# Side-chain substitutions in an antibody Fv directed at ribosome-binding factor A

The target was ribosome-binding factor A from a candidate division Zixibacteria bacterium.

Target sequence: MKSFSRIDRLASQIKRTLSKLIINDPELPEGMIISITDVELTKDLRYGKVFYSVLGDDVMRDKASLYFEHQTKYLRMETASQIRVKFIPELKYLYDNSIERGQRINQLLDQIKHDRQQGTDQYSE

Starting Fv, numbered sequentially along each chain: VH: EVQLVESGGGLVQPGGSLRLSCAASGFTISSSIIHWVRQAPGKGLEWVARINTYIDDTRYADSVKGRFTISADTSKNTAYLQMNSLRAEDTAVYYCARIDTRDYYGYLTLDYWGQGTLVTVSS VL: DIQMTQSPSSLSASVGDRVTITCRASQDIGGSRLNNLAWYQQKPGKAPKLLIYWASYLQSGVPSRFSGSGSGTDFTLTISSLQPEDFATYYCQQSSSYPFTFGQGTKVEIK

Predicted starting complex, target first:
């Protein structure tokens, strides 16, 4: 059974399409780098959450939130147009902390590997 | 017309509490970032806090962290600054101000300010 | 934290004079193309009013005698021909990082 669901395929299409639209958007602030990290859709396809990260500090996160507030209607309409559907879900853009968590997890994993190489076992959860 | 109106200032003893309100009209605070900036009598401007209701995030100056809490009620289009454990050095006019989000480049400049509300912390 | 230092702290000038106020940041506050610096005017008993954003862009409704320049760490506000309504205190402010910080202010007084 391939990945399925129509919901999952649409989410993947939206993710790819948004990523291309954002990087090419002339309204994107200079020097801003936004990554779309995930798209989650409701079962009824009325709503979606778009998770993103932005390179930089809390100021850059504030700027990115303003960009999405300004551009949300444009991005939805252009995504629908490029996927060639009449409707896509109404999208809400949410900052994704998972890249920072992934970096922290990798640091912890490296420390566990070092400790095991020195004869120390770490318990696992 | 964009307006911000602060209220809730007054005289309070050291260690006391006050809650300031910033009522917005002519725009919605859910599409902006609201800042509090204070000015001690005869002194310059000091940034205090900001709330970004779009991403549900707050930031504070070190001088007020742990004592002040910024919040917002988007249904009332109002931001708040809860000030606890007040000290004499907190005496100031408190302004709320907004980031203009109508410019697609995402200014982080404060284009509209309220009239200010005076907080006096004195025995 | 980024310190913002204005010079002078005060000045006296006559109507028609050219006035220059400087602002120095303790570290580079420029982006690749835009500077994270604003200038505000404040009159006694009033809230600050935005004059200049991104170091050199004039806010709507601000007279063209005001101009801003500079980049990186050194910035200048210029009033080309001082008018009676320009006697006020001027503040620079950086928006490159939190906490946002202001210069200490420059009071422009009538001579």
């Amino acid at each position: 059974m391939k990945s399925f669901s129509r919901i999952d395929r649409l989410a993947s299409q939206i993710k790819r399409t948004l990523s291309k639209l954002i990087i090419n958007d002339p309204e994107l602030p200079e020097g801003m780098i936004i990554s779309i990290t995930d798209v989650e859709l409701t079962k009824d396809l009325r709503y979606g959450k778009v998770f993103y990260s932005v390179l930089g500090d809390d100021v850059m996160r504030d700027k990115a939130s303003l960009y999405f507030e300004h551009q949300t209607k444009y991005l939805r309409m252009e995504t629908a147009s490029q996927i060639r559907v009449k409707f896509i879900p109404e999208l809400k853009y949410l900052y994704d902390n998972s890249i920072e968590r992934g970096q922290r997890i990798n640091q912890l994993l490296d420390q566990i590997k070092h400790d095991r190489q020195q004869g120390t076992d770490q318990y696992s959860e | 017309e964009v307006q911000l109106v602060e209220s809730g200032g007054g005289l309070v003893q050291p260690g006391g509490s006050l809650r300031l309100s910033c009522a917005a009209s002519g725009f919605t605070i859910s599409s902006s970032i609201i800042h509090w900036v204070r000015q001690a009598p005869g002194k310059g401007l000091e940034w205090v806090a900001r709330i970004n209701t779009y991403i549900d995030d707050t930031r504070y100056a070190d001088s007020v962290k742990g004592r002040f809490t910024i919040s917002a009620d988007t249904s009332k289009n109002t931001a708040y600054l809860q000030m606890n454990s007040l000290r004499a050095e907190d005496t100031a006019v408190y302004y709320c101000a907004r980031i203009d989000t109508r410019d697609y480049y995402g200014y982080l400049t404060l284009d509209y300010w309220g009239q200010g509300t005076l907080v006096t912390v004195s025995s | 934290d980024i310190q913002m230092t204005q010079s002078p702290s005060s000045l006296s000038a006559s109507v028609g004079d050219r006035v220059t106020i400087t602002c120095r940041a303790s570290q580079d506050i420029g982006g690749s193309r835009l500077n994270n610096l604003a200038w505000y005017q404040q009159k006694p008993g009033k809230a600050p009013k935005l004059l200049i954003y991104w170091a050199s862009y004039l806010q709507s409704g601000v007279p063209s005698r005001f101009s801003g320049s500079g980049s990186g760490t050194d910035f200048t506000l210029t009033i080309s021909s001082l008018q009676p309504e320009d006697f006020a205190t001027y503040y620079c402010q950086q928006s490159s990082s939190y906490p946002f910080t202001f210069g200490q202010g420059t009071k422009v007084e009538i001579k």

All structures and binding outcomes described here were predicted by computation, not measured.

## Round 1: light Tyr98→Met

Light Tyr98→Met was predicted to impair binding relative to the starting design, which served as the first reference. In CDR-L3, the tyrosine had rested against Asp58 and Val59 of a target helix and formed a hydrogen bond with Asp62 on the next turn. Methionine reached only Asp58, and the loss of both ring and hydroxyl was a plausible cause of the decline. Elsewhere, heavy Ser31 left target Glu69, and heavy Arg59 came near the similarly charged target Arg61. The substitution was discarded.

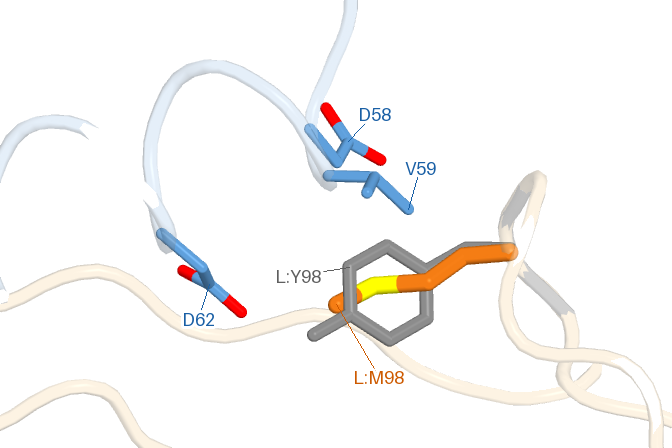
Light Tyr98→Met beside target Asp58, Val59 and Asp62, with the old binder laid onto the new pose, the old side chain gray, the new one orange and target residues blue. The close-ups each come from a single predicted structure, whose polar contacts are dashed; the discussion ignores those that don't recur across predictions.

## Round 2: light Tyr98→Phe

What light Tyr98→Phe did to predicted binding was to reduce it. Phenylalanine preserved the packing against target Asp58 and Val59 but had no hydroxyl to offer Asp62, and heavy Ser31 again lost touch with target Glu69. Since methionine and phenylalanine both lacked the hydrogen bond to Asp62, that bond appeared to be an important part of tyrosine's contribution. Tyrosine was retained.

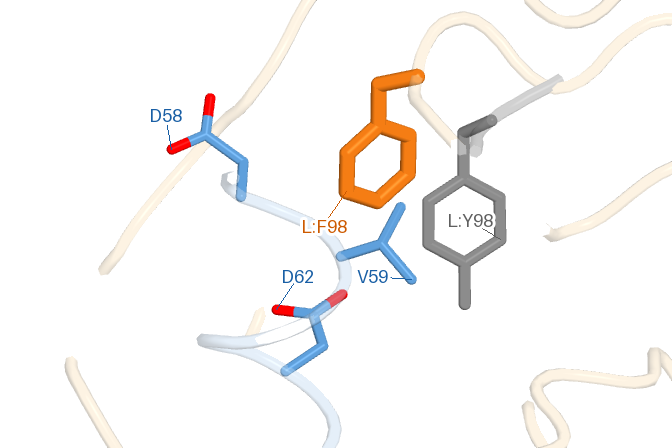
Light Tyr98→Phe with target Asp58, Val59 and Asp62.

## Round 3: heavy Arg59→Lys

Introducing heavy Arg59→Lys gave tighter predicted binding. Like the arginine before it, this CDR-H2 lysine lay against target Asp58 and formed a salt bridge with it. The new contact was on the other chain, a hydrogen bond from light Ser32 to target Glu30. Lysine's smaller charged group may have fitted more comfortably, but the local contacts did not explain the gain. This variant became the reference.

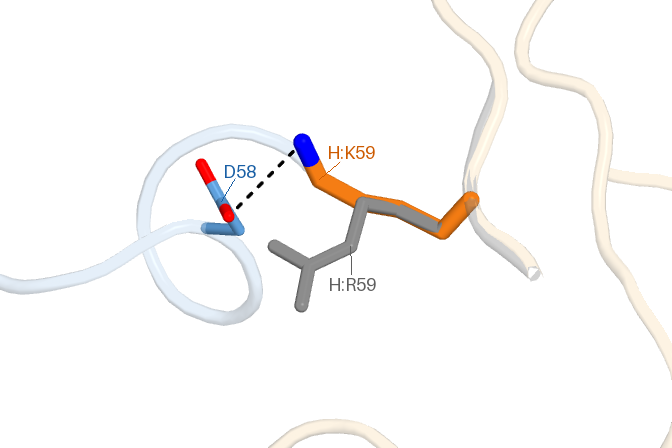
Heavy Arg59→Lys with target Asp58, the old binder laid onto the new pose.

## Round 4: light Gly31→Pro

The binder bearing light Gly31→Pro was predicted to hold the target about as well as the reference. Neither residue made a lasting target contact from this CDR-L1 position. Neighboring light Ser32 lost its hydrogen bond to target Glu30, while heavy Tyr104 gained one to the backbone of target Glu27, and these shifts may have offset each other. The proline was not carried forward.

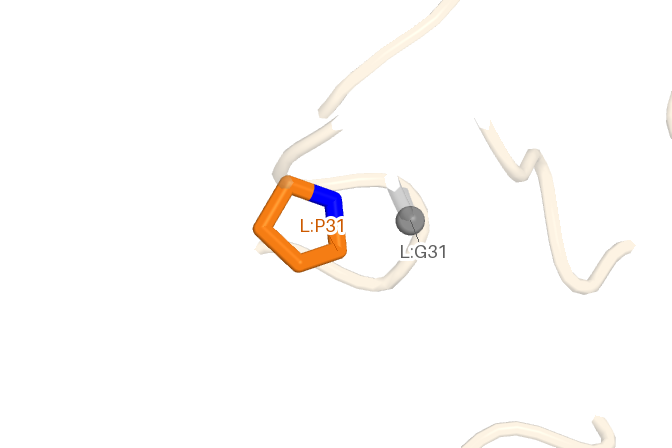
Light Gly31→Pro, with no target residue near enough to be drawn.

## Round 5: heavy Tyr105→Phe + light Ser96→Pro

When heavy Tyr105→Phe + light Ser96→Pro was applied, predicted binding went down. Heavy Tyr105 in CDR-H3 had packed against Glu27 in a target loop and formed a hydrogen bond with it, whereas phenylalanine merely brushed target Pro26, Glu27 and Pro29. Light position 96 in CDR-L3 only grazed target Asp57 and Val59, whether serine or proline. Light Asn36 also lost its hydrogen bond to target Lys63.

The missing hydroxyl offered one explanation and proline's constraint on the backbone another, and the paired change could not separate them. Both substitutions were dropped.

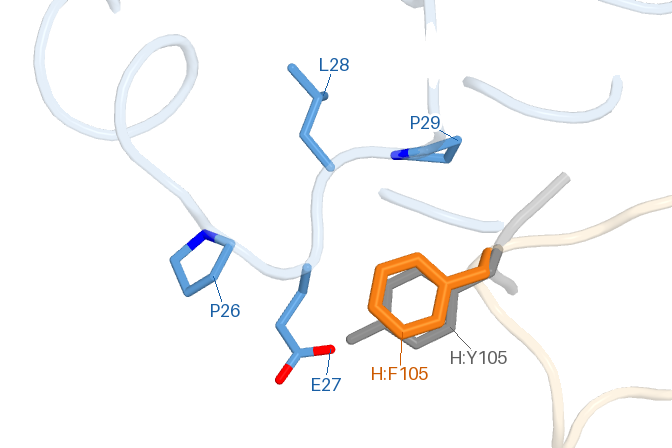
Heavy Tyr105→Phe with target Pro26, Glu27, Leu28 and Pro29.

## Round 6: heavy Ile33→His + light Asn36→Glu

Heavy Ile33→His + light Asn36→Glu was predicted to weaken binding. In CDR-H1, histidine kept the isoleucine's packing against target Asp62 and Leu66 and added a hydrogen bond to target Ser65. In CDR-L1, glutamate replaced the asparagine's hydrogen bond to target Lys63 with a salt bridge. Light Ser32 lost its bond to target Glu30.

The local contacts looked favorable and did not account for the result. Polar groups must shed water to enter an interface, and that cost may have exceeded the return at either position. The reference was unchanged.

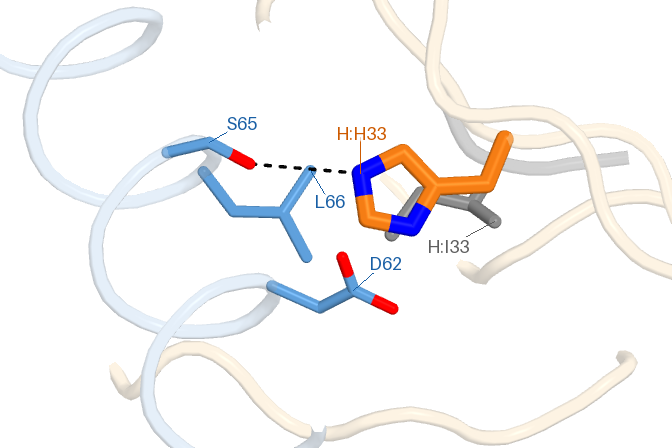
Heavy Ile33→His with target Asp62, Ser65 and Leu66.

## Round 7: light Asn36→Arg

The predicted effect of light Asn36→Arg was to reduce binding. The hydrogen bond to target Lys63 disappeared, and a positive charge now stood close to that lysine, which suggested repulsion. Charge was not necessarily the whole explanation, because the oppositely charged glutamate had also been part of a variant predicted to be weaker. The small, neutral asparagine was kept.

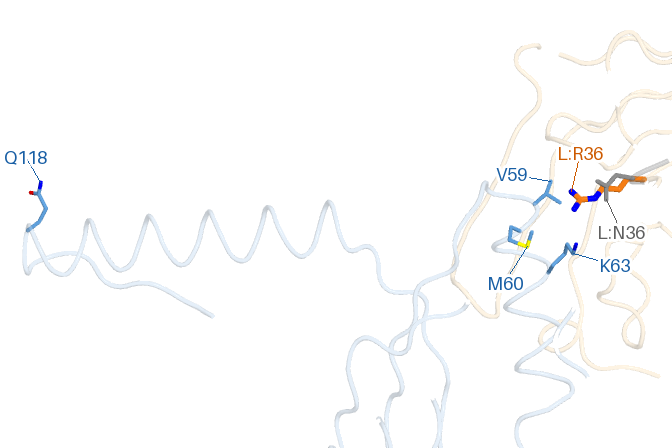
Light Asn36→Arg with target Val59, Met60, Lys63 and Gln118.

## Round 8: heavy Tyr54→Pro + light Leu34→Thr

With heavy Tyr54→Pro + light Leu34→Thr introduced, the prediction was for tighter binding. The CDR-H2 tyrosine had lain against target Ser65 and Glu69, and proline kept only the contact with Glu69. Light position 34 in CDR-L1 had no persistent target contact before or after. However, heavy Ile55 now reached Tyr95 on a target strand, and heavy Leu108 gained packing against target Asp62. Heavy Asp57 also drew near Asp62, despite their shared negative charge.

A smaller, more rigid residue may have let CDR-H2 settle closer to the target, although an indirect contribution from the threonine could not be excluded. Both substitutions entered the new reference.

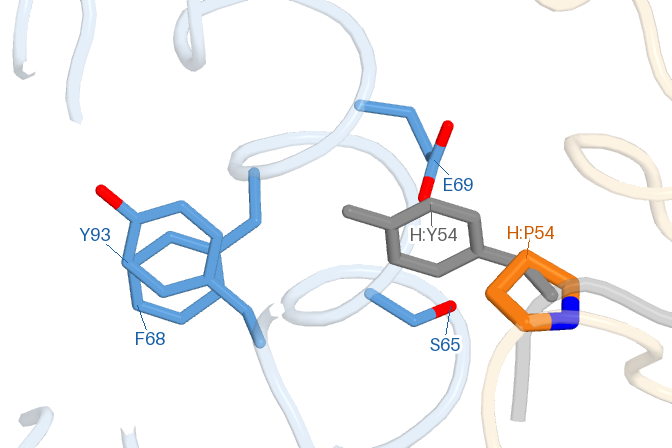
Heavy Tyr54→Pro with target Ser65, Phe68, Glu69 and Tyr93.

## Round 9: heavy Arg50→Pro + heavy Tyr104→His

The binder bearing heavy Arg50→Pro + heavy Tyr104→His was predicted to bind far worse than the reference. Arg50 in CDR-H2 had formed a salt bridge with target Asp62, and Tyr104 in CDR-H3 had packed against target Glu27 and His70. The variant could not be placed reliably on the target, so no new contacts could be assigned. Proline removed the positive charge and may have distorted the backbone, but its effect could not be distinguished from that of histidine. Neither was retained.

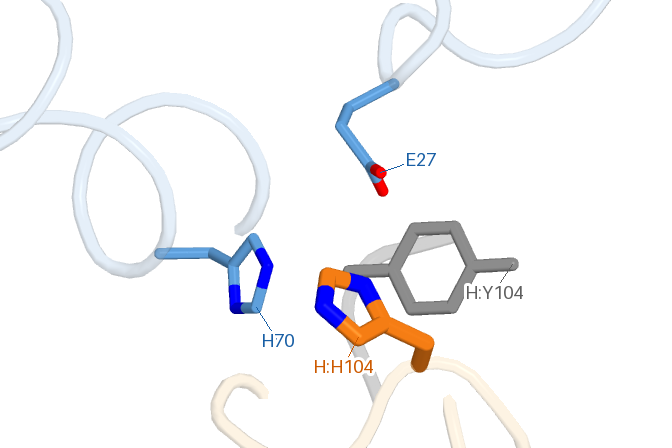
Heavy Tyr104→His with target Glu27 and His70, the variant laid onto the earlier design's pose.

## Round 10: heavy Asp57→Arg

When heavy Asp57→Arg was applied, predicted binding stayed essentially flat. This CDR-H2 aspartate had formed a salt bridge with target Arg61 while lying near the negative charges of target Asp58 and Asp62. Arginine reversed the arrangement, pairing with Asp58 but pressing against the positive Arg61, and it also made a hydrogen bond to target Asn97. On such a mixed surface, either charge apparently met both attraction and repulsion. Aspartate remained in place.

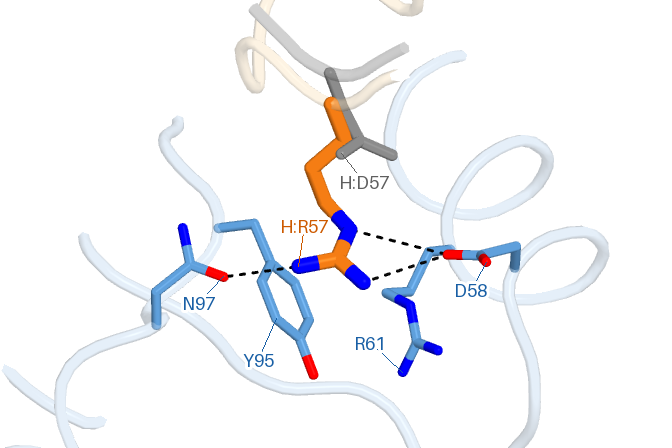
Heavy Asp57→Arg with target Asp58, Arg61, Tyr95 and Asn97.

## Round 11: heavy Ile55→Gln

Heavy Ile55→Gln was predicted to improve binding. From CDR-H2, isoleucine had simply packed against target Arg61 and Tyr95. Glutamine engaged the target's strands, forming hydrogen bonds with Tyr52 and with the backbone of Tyr93 and Tyr95 while resting against Leu94. An amide can both donate and accept hydrogen bonds, which probably suited these backbone groups better than a hydrocarbon did.

Heavy Asp57 lost both its salt bridge to target Arg61 and its unfavorable proximity to target Asp58, and light Ser32 lost its bond to target Glu30. The glutamine variant became the reference.

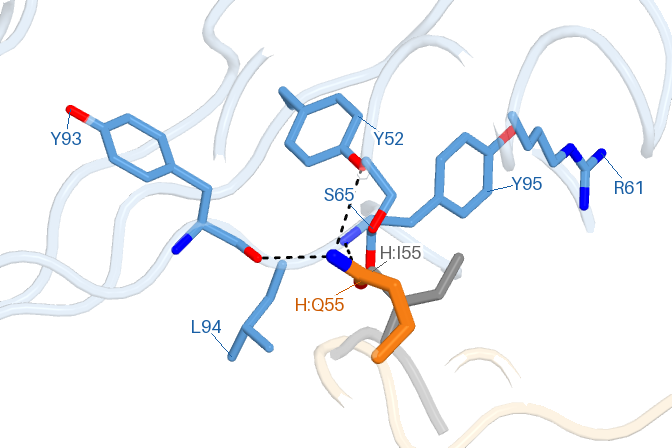
Heavy Ile55→Gln with target Tyr52, Arg61, Ser65, Tyr93, Leu94 and Tyr95.

## Round 12: heavy Ser31→Asn + heavy Ile99→Val

Heavy Ser31→Asn + heavy Ile99→Val did essentially nothing to predicted binding. In CDR-H1, asparagine still lay against target Glu69 but lacked the serine's hydrogen bond to it. In CDR-H3, valine made the same glancing contact with target Leu66 as isoleucine had. The bond to Glu69 therefore seemed dispensable, at least in this combination. The pair was not adopted.

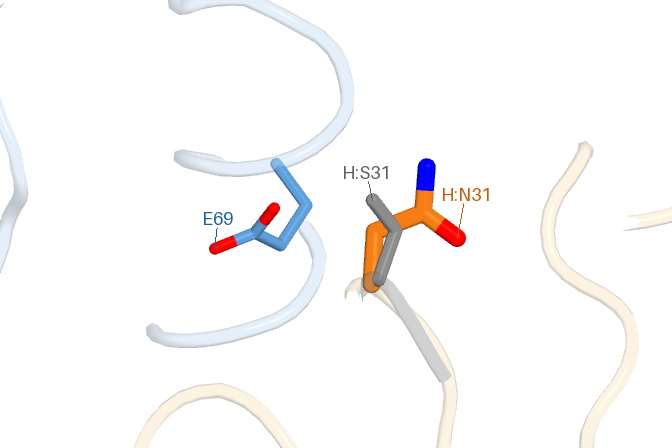
Heavy Ser31→Asn with target Glu69.

## Round 13: heavy Asn52→Asp

Introducing heavy Asn52→Asp led to looser predicted binding. The CDR-H2 asparagine had formed hydrogen bonds with target Asp62 and Ser65. Aspartate kept the bond to Ser65 but set a negative charge beside Asp62. The two side chains are almost identical in shape, so the exchange of a hydrogen-bond donor for a repelling charge was the likely cause. A restored salt bridge between heavy Asp57 and target Arg61 did not make up the difference, and asparagine was kept.

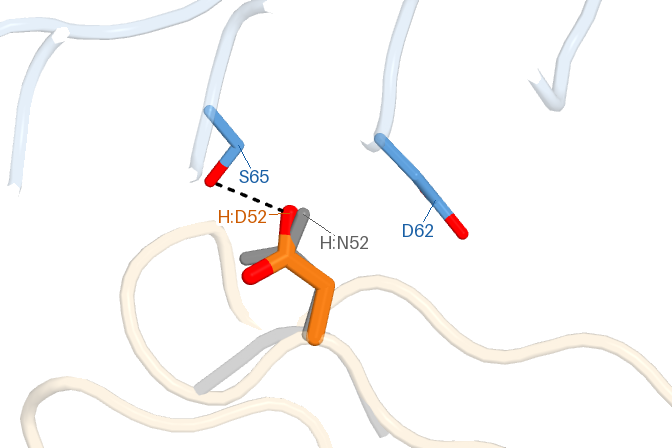
Heavy Asn52→Asp with target Asp62 and Ser65.

## Round 14: heavy Thr109→Ile

The binder bearing heavy Thr109→Ile was expected to bind about as well as the reference. Neither residue at this CDR-H3 position was in sustained contact with the target, so the added hydrophobic surface presumably had nothing there to pack against. The reference stood.

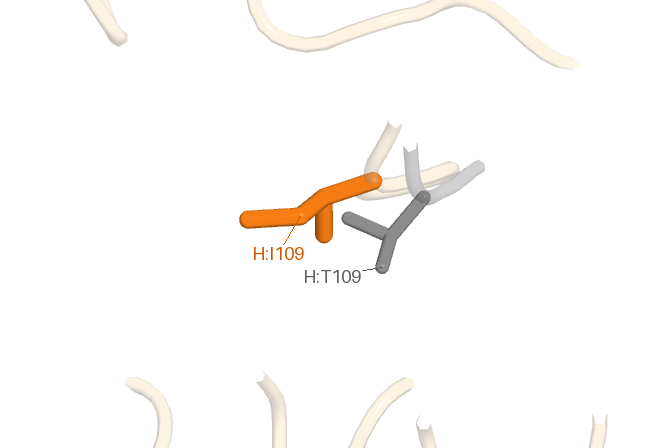
Heavy Thr109→Ile, with no target residue within drawing range.

## Round 15: light Ser96→Thr + light Tyr98→Glu

When light Ser96→Thr + light Tyr98→Glu was applied, predicted binding fell sharply. The Fv adopted a different pose, and CDR-L3 left the region around target Asp58, Val59 and Asp62. Light Thr96 now lay against target Lys43, with hydrogen bonds to the backbone of Lys43 and Asp44. Light Glu98 formed a salt bridge with target Arg46, packed and hydrogen-bonded with target Tyr47, and bonded through its backbone to target Asp44 despite their like charges.

These contacts belonged to a much poorer predicted complex. In the original pose, glutamate would have lacked tyrosine's ring and hydroxyl while facing acidic residues, a plausible reason for the move, although threonine's role was not isolated. Both substitutions were discarded.

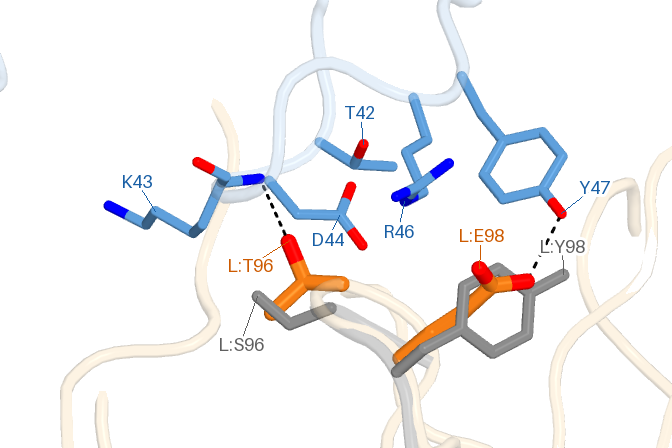
Light Ser96→Thr + light Tyr98→Glu with target Thr42, Lys43, Asp44, Arg46 and Tyr47, the old binder laid onto the new pose.

## Round 16: heavy Ile99→Phe + heavy Tyr104→Met

Heavy Ile99→Phe + heavy Tyr104→Met made little difference to predicted binding. Tyr104 had formed hydrogen bonds with target Glu27 and its backbone, and had packed against target Glu27, Pro29, Tyr67 and His70. Methionine kept only the packing with Glu27 and Pro29, and heavy Tyr105 lost contact with Pro29. In exchange, heavy Phe99 packed against target Leu66, which isoleucine had only skimmed, and heavy Tyr107 reached target Leu66 and Tyr67. CDR-H3 seemed to have traded contacts on the target loop for contacts on the helix. The pair was not carried forward.

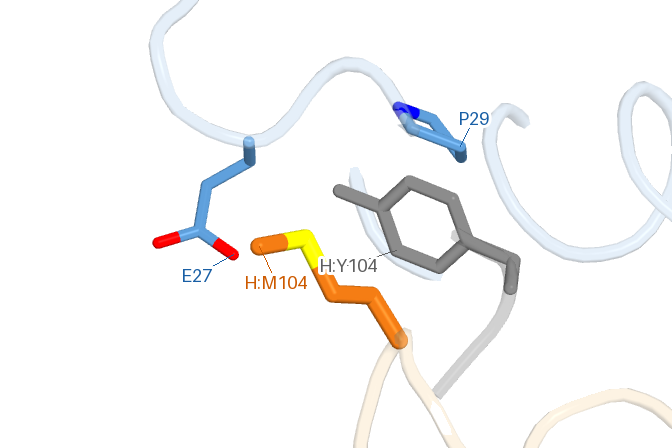
Heavy Tyr104→Met with target Glu27 and Pro29, the old binder laid onto the new pose.

## The resulting design

The best design was the reference established in round 11, carrying heavy Tyr54→Pro + heavy Ile55→Gln + heavy Arg59→Lys + light Leu34→Thr. It was predicted to bind far better than the starting Fv, and its interface was modelled with confidence.

Final sequence: VH: EVQLVESGGGLVQPGGSLRLSCAASGFTISSSIIHWVRQAPGKGLEWVARINTPQDDTKYADSVKGRFTISADTSKNTAYLQMNSLRAEDTAVYYCARIDTRDYYGYLTLDYWGQGTLVTVSS VL: DIQMTQSPSSLSASVGDRVTITCRASQDIGGSRTNNLAWYQQKPGKAPKLLIYWASYLQSGVPSRFSGSGSGTDFTLTISSLQPEDFATYYCQQSSSYPFTFGQGTKVEIK

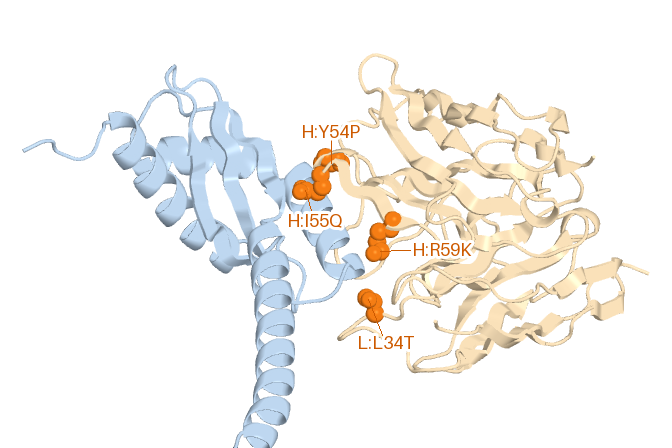
The whole final complex, with the target pale blue, the binder pale orange and side chains that differ from the start shown as orange spheres.

## What the target asked of a binder

The predictions favored positive charges and hydrogen-bond donors facing the acidic target helix. Target Asp62 was central, receiving a salt bridge from heavy Arg50 and hydrogen bonds from heavy Asn52 and light Tyr98. Target Asp58 was better served by lysine than by arginine at heavy 59. Heavy Ile33 and Leu108 supplied nonpolar packing along the same helix.

At the target's strands, the predictions favored glutamine at heavy 55, an amide able to reach the backbone. The neighboring heavy Pro54 was favored together with light Thr34. At the target loop, heavy Tyr104 and Tyr105 covered Glu27 and Pro29, and light Arg33 paired with Glu30, although Tyr104 could give way to methionine when heavy Phe99 accompanied it.

The changes to avoid were a negative charge at heavy 52, a positive charge at light 36 and loss of the tyrosine at light 98. Heavy Pro50 with heavy His104 was strongly disfavored, and the pairs heavy Phe105 with light Pro96 and heavy His33 with light Glu36 also lowered predicted binding. Little was gained by reversing the charge at heavy 57, or by the substitutions at light 31 and heavy 109, which made no steady contact with the target.